The target is a DUF4376 domain-containing protein from Cohaesibacter.

Target sequence: MTITVDLSQLVTAETKASTALEAAKAKALATVTDQISAARGVLMTDLIGQEMIYLAKEQEAKDWQASESPDLADFPLMFAEVGITASTADELATVWLTMANQWRQTAASLEAIRLKSKSDIKSAASAEAVQSVVDAIEWPA

Starting minibinder: SSETFQRIVRKTMRKIPAAHREYERRVAAAGGDPTEPKRRRNRRLRELAREFRRDLRENGLFPL

All structures and binding outcomes here are computational predictions, and none has been measured.

The first design makes the substitution F62P in the binder's tail loop, where the phenylalanine rests against the target's M99. The modelled interaction gets much stronger, and this becomes the running best. Proline keeps the M99 contact, so the contacts alone don't explain the gain. Its rigid ring may help hold the tail in a useful shape.

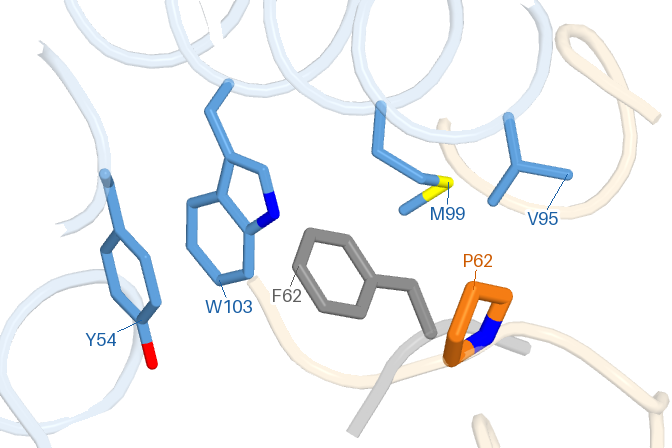
F62P beside the target's Y54, V95, M99 and W103, with the old side chain in gray, the new one in orange and target residues in blue. Only one of the repeated predictions is pictured each time, with dashes for its possible hydrogen bonds; the description keeps to bonds found in a majority of the models.

Next come R14W in the binder's first helix and R53H in its second. R14 has no steady contact with the target, while R53 only grazes the target's L43 and T45. Predicted binding weakens sharply, and the pair is dropped. No reliable bound structure emerges. Both substitutions trade a flexible, charged side chain for a ring, but either could be responsible.

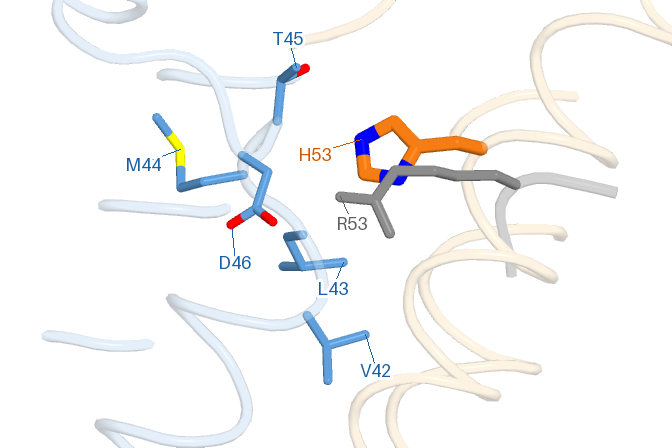
R53H and the target's V42, L43, M44, T45 and D46.

F5R and L45V change one hydrophobic residue in each helix. F5 lies against the target's M99, Q102 and W103, and L45 against its A38 and V42. The modelled interaction holds about steady, so the running best stays. R5 touches only Q102, and V45 meets A38 and G41. The binder's T12 loses the target's L43, while its M13 picks up A39 and V42, so rearranged packing may offset the losses.

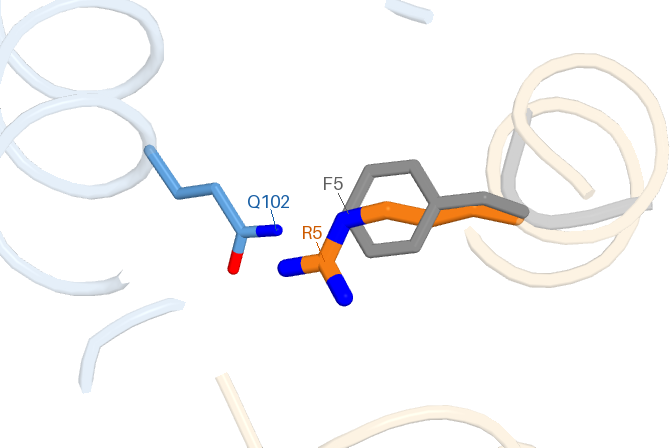
F5R near the target's Q102, with the old binder laid onto the new pose.

Another design pairs F5Y with A49L. F5 sits on the target's M99, Q102 and W103, and A49, in the second helix, on its V42. The modelled interaction is far weaker, and neither substitution is kept. With no dependable pose, the cause is open: tyrosine's hydroxyl may suit the greasy patch poorly, or leucine may crowd V42.

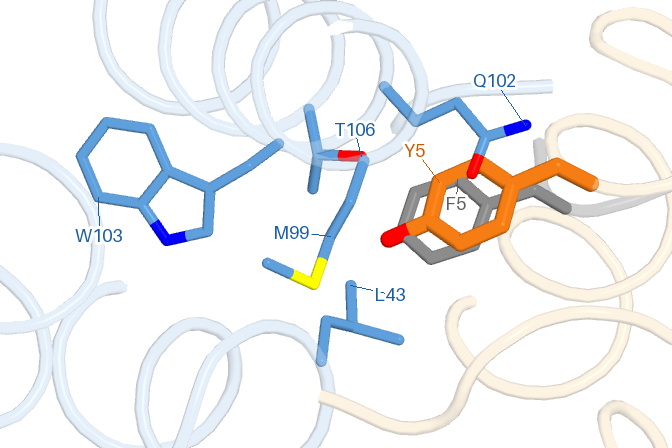
F5Y among the target's L43, M99, Q102, W103 and T106.

H20K and L64Y alter the first helix and the tip of the tail. H20 touches the target's T31, D34 and Q35, while L64 contacts its Y54, M99 and W103 and makes a backbone hydrogen bond to Y54. Together they weaken predicted binding greatly and are discarded. K20 loses D34 despite their opposite charges, and Y64 loses M99 and the hydrogen bond. Either site could account for the drop.

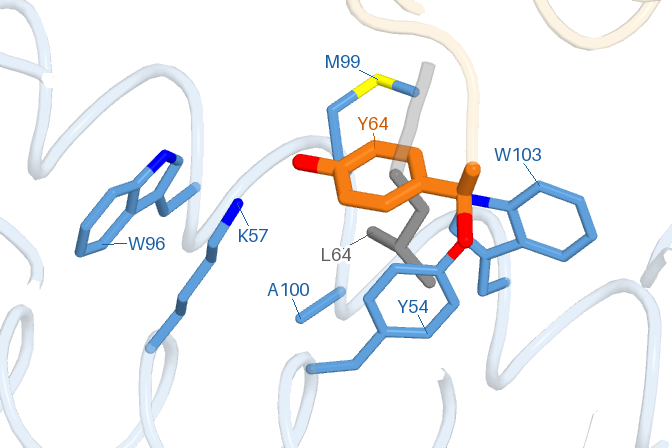
L64Y with the target's Y54, K57, W96, M99, A100 and W103.

Q6K replaces a first-helix glutamine that hydrogen-bonds to the target's Q102 and T106. The modelled interaction hardly changes, and Q6 stays. Lysine only brushes the target's Q105 and A141, and the binder's F5 and F52 both lose W103. New contacts, from the binder's M13 to A39, P62 to T98 and E24 to K27 (a salt bridge), may compensate.

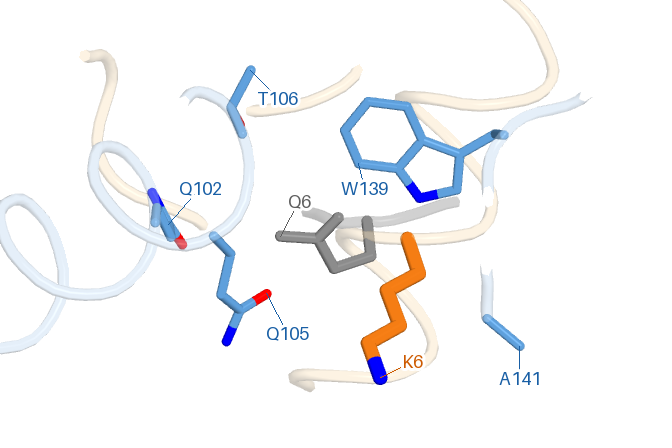
Q6K near the target's Q102, Q105, T106, W139 and A141.

Further along that helix, T12E changes a threonine nestled against the target's L43. This time the modelled interaction gets much weaker, and the substitution is rejected. No convincing pose is found. A likely reason is that glutamate would have to shed water beside a leucine that offers its charge nothing in return.

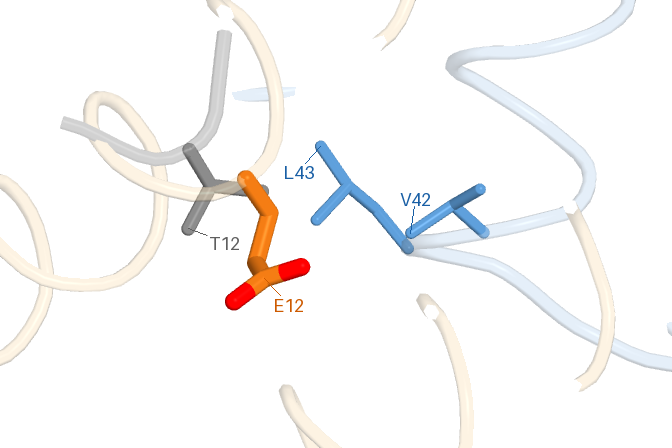
T12E beside the target's V42 and L43.

H20F puts phenylalanine in place of the histidine lying along the target's T31, D34 and Q35. Predicted binding strengthens, making this design, with F62P and H20F, the running best. The new ring keeps D34 and Q35 and exchanges T31 for A38. It probably suits alanine's methyl group and the carbon portions of those polar side chains better than histidine does.

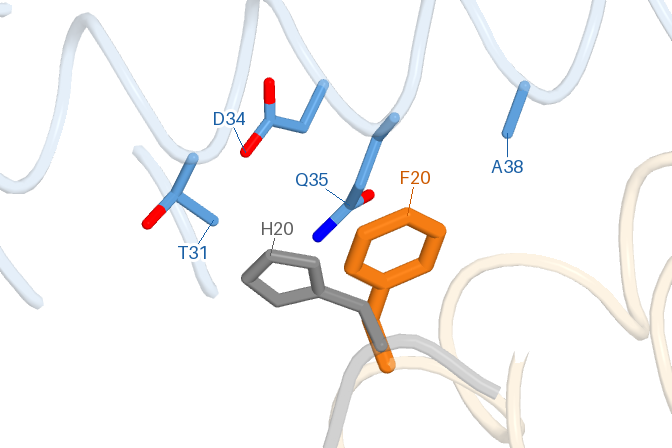
H20F against the target's T31, D34, Q35 and A38.

At the tail's end, L64M replaces a leucine that now touches the target's M44 and W103. There is little difference in the modelled interaction, and leucine is retained. Methionine contacts Y54 and W103 and forms a backbone hydrogen bond to Y54. The two similarly sized hydrophobic side chains seem to serve about equally well.

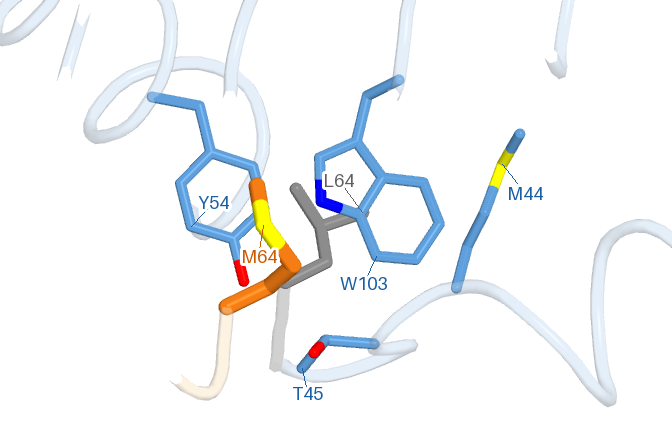
L64M with the target's M44, T45, Y54 and W103.

V9I and E24Q both lie in the first helix, where V9 skims the target's L43 and T106 and E24 skims its T31. The modelled interaction weakens, so both are left behind. I9 now sits firmly against L43 and T106, Q24 remains marginal, and the binder's S2 loses the target's Q102. The extra bulk might nudge the helix, though removing E24's charge could also matter.

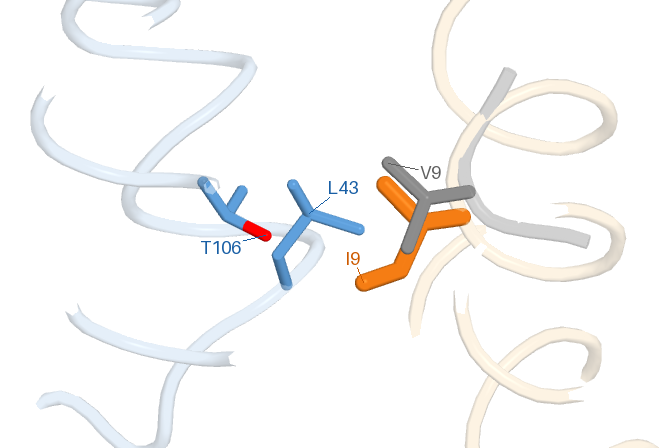
V9I next to the target's L43 and T106.

I16V shortens a first-helix side chain that covers the target's A38, A39 and V42. Predicted binding is about the same, and isoleucine stays. Valine retains only A39, which suggests that this position can spare some packing while remaining hydrophobic.

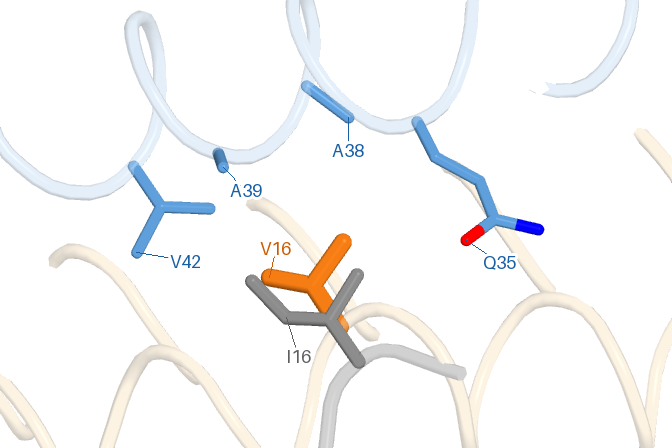
I16V and the target's Q35, A38, A39 and V42.

Q6D replaces the glutamine that, in the running best, leans on the target's Q102 and hydrogen-bonds to both its side chain and backbone. The result is a weaker modelled interaction, and Q6 is kept. Aspartate makes no lasting contact, and the binder's S2 also loses Q102. Since lysine was tolerated, aspartate's short reach or negative charge may be the trouble, beyond the lost bonds.

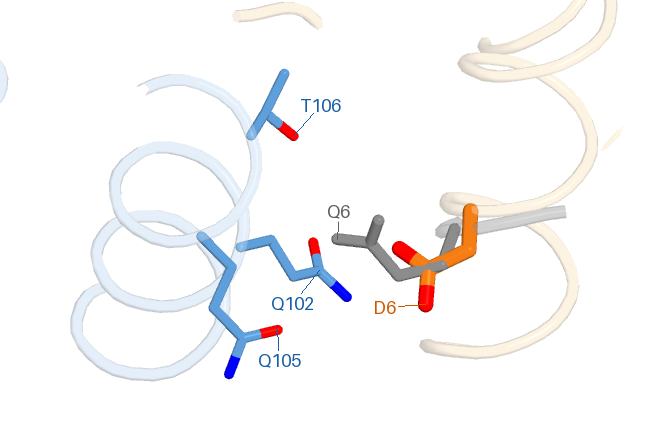
Q6D near the target's Q102, Q105 and T106.

F20V arrives together with A49R. F20 rests on the target's D34, Q35 and A38, and A49 on its V42. The modelled interaction comes out roughly level, leaving the running best in place. V20 loses A38, while R49 keeps V42 and hydrogen-bonds to the backbone of the target's G41 and M44. The binder's E24 gains a hydrogen bond to T31, and its R53 loses one to L43. These changes may cancel, and position 49 evidently can hold a long side chain in this setting.

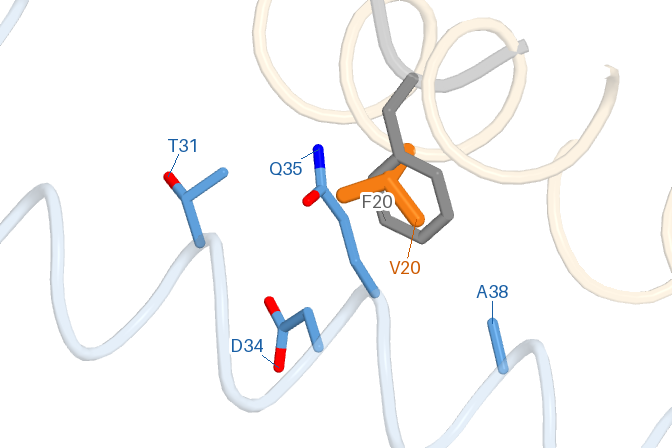
F20V against the target's T31, D34, Q35 and A38.

The next design combines F5E and V9G, a helical turn apart. F5 contacts the target's M99, Q102 and W103, while V9 lightly touches its L43 and T106. Predicted binding falls steeply, and the pair is set aside. No trustworthy pose remains. Glutamate brings a charge to a largely hydrophobic patch and glycine tends to destabilize helices, so both are plausible causes.

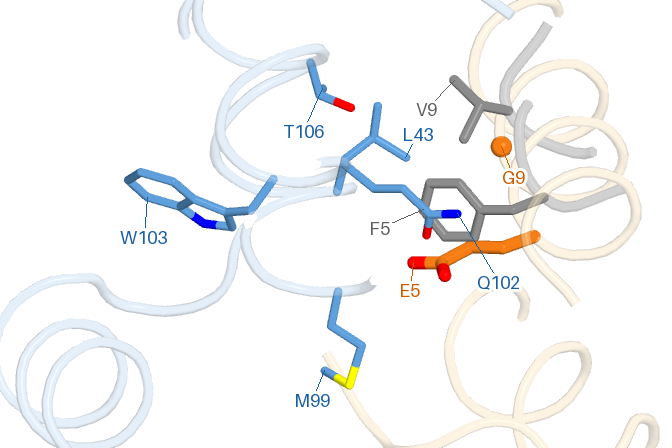
F5E and V9G with the target's L43, M99, Q102, W103 and T106.

F5T and F52R replace phenylalanines from both helices that meet at the target's W103. F5 also touches the target's M99 and Q102, and F52 its L43. The modelled interaction becomes far weaker, and both phenylalanines stay. The complex has no well-defined pose. Removing both rings probably strips W103 of much of its hydrophobic cover, though their separate roles can't be judged.

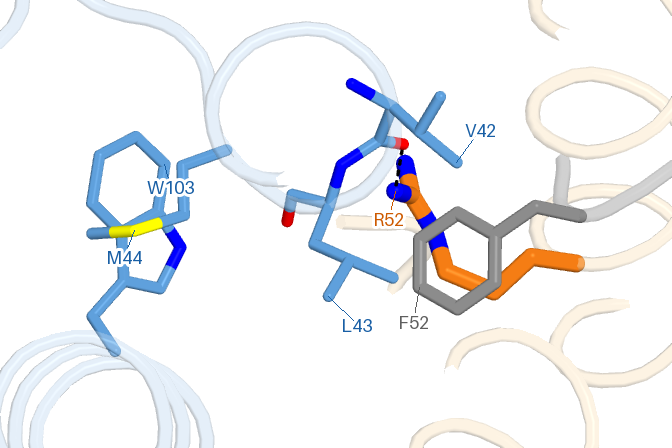
F52R beside the target's V42, L43, M44 and W103.

In the second helix, L48I reshapes a side chain that touches the target's V42. The modelled interaction is essentially unchanged, so the running best stands. Isoleucine keeps that contact, and the binder's I16 adds one with the target's Q35. The exact branching here appears to matter little.

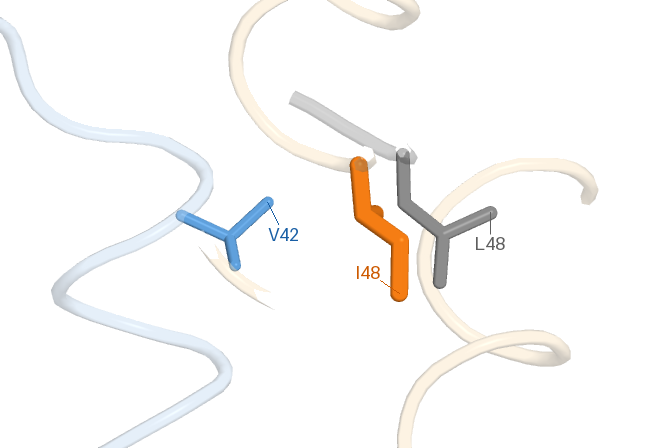
L48I next to the target's V42.

P17R and L48A follow. P17, in the first helix, lies against the target's W139, and L48 against its V42. The modelled interaction gets stronger, and both substitutions join the running best. R17 keeps W139 and adds a hydrogen bond to the target's Q35, while A48 scarcely reaches V42. Nearby, the binder's M13 trades L43 and L110 for A39, and its R14 gains A141. The new bond and the removal of a helix-disrupting proline could both help, but L48A may contribute too.

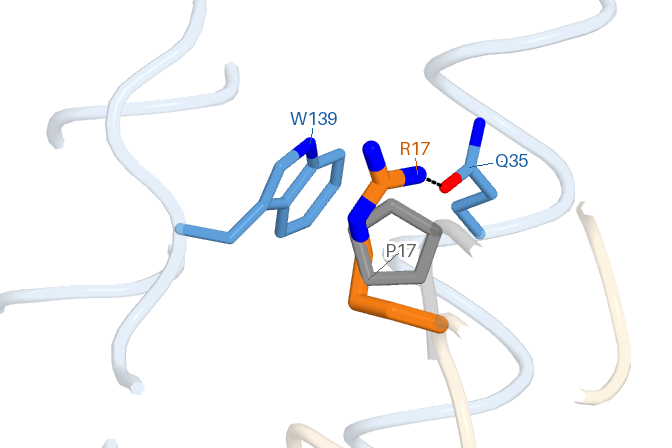
P17R with the target's Q35 and W139.

R17V then changes only the arginine that links the target's Q35 and W139. Predicted binding weakens, and arginine is retained. Valine still touches W139 but cannot hydrogen-bond to Q35, and it is less suited to helices. This supports a role for R17 itself, without settling what L48A adds.

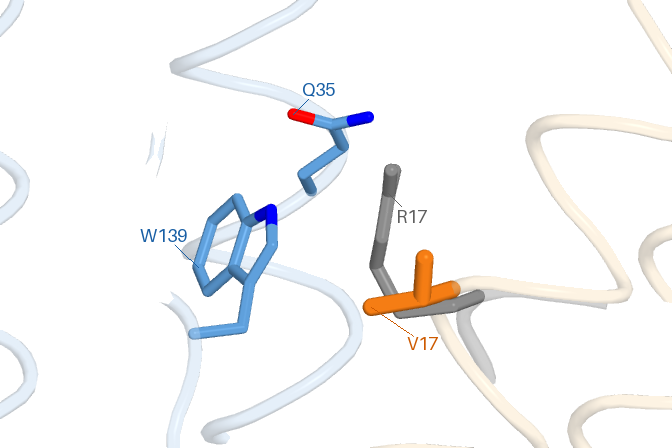
R17V with the target's Q35 and W139.

L64M is tried on the updated running best, whose tail leucine contacts the target's Y54 and W103. The modelled interaction stays about where it was, and leucine remains. Methionine keeps both contacts and adds a backbone hydrogen bond to Y54, again suggesting that either side chain fits.

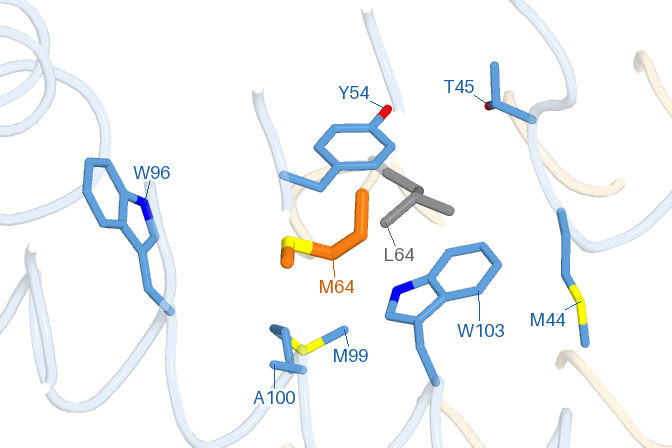
L64M among the target's M44, T45, Y54, W96, M99, A100 and W103.

The best design overall carries P17R, H20F, L48A and F62P. Its interface is confidently modelled, and its predicted binding is far stronger than the starting design's.

Final sequence: SSETFQRIVRKTMRKIRAAFREYERRVAAAGGDPTEPKRRRNRRLREAAREFRRDLRENGLPPL

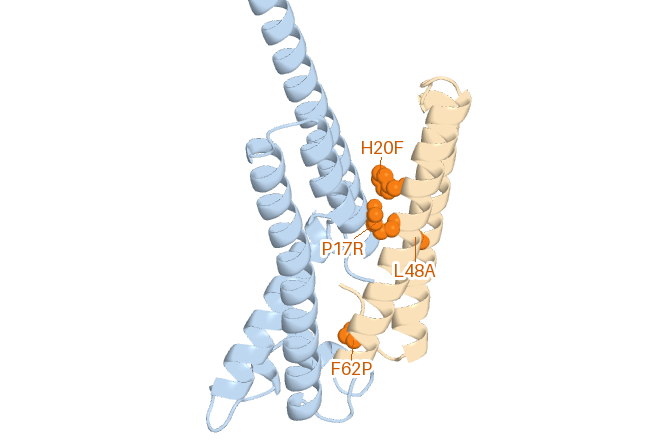
The whole final complex, with the target in pale blue, the binder in pale orange and the side chains that differ from the start as orange spheres.

For this target, the predictions favor hydrophobic cover over two neighboring patches. The target's A38, A39, V42 and L43 are met by the binder's T12, M13, I16, L45, A49 and F52, with some freedom of size at 16 and nearby 48. The target's Y54, V95, M99 and W103 are met by F5, F52 and the tail, where proline is favored over phenylalanine at 62 and leucine or methionine serves at 64.

Around the edges, the predictions favor phenylalanine over histidine at binder position 20, against the target's D34, Q35 and A38. They also favor long side chains with polar tips: arginine at 17, reaching the target's Q35 and W139, and glutamine at 6, bonding to its Q102 and T106, with lysine tolerated there.

The clearest things to avoid are glutamate at binder position 12, aspartate at 6 and valine at 17. Replacing F5 and F52 together with polar residues is also strongly disfavored, although F5 gives way to arginine at little predicted cost when paired with L45V.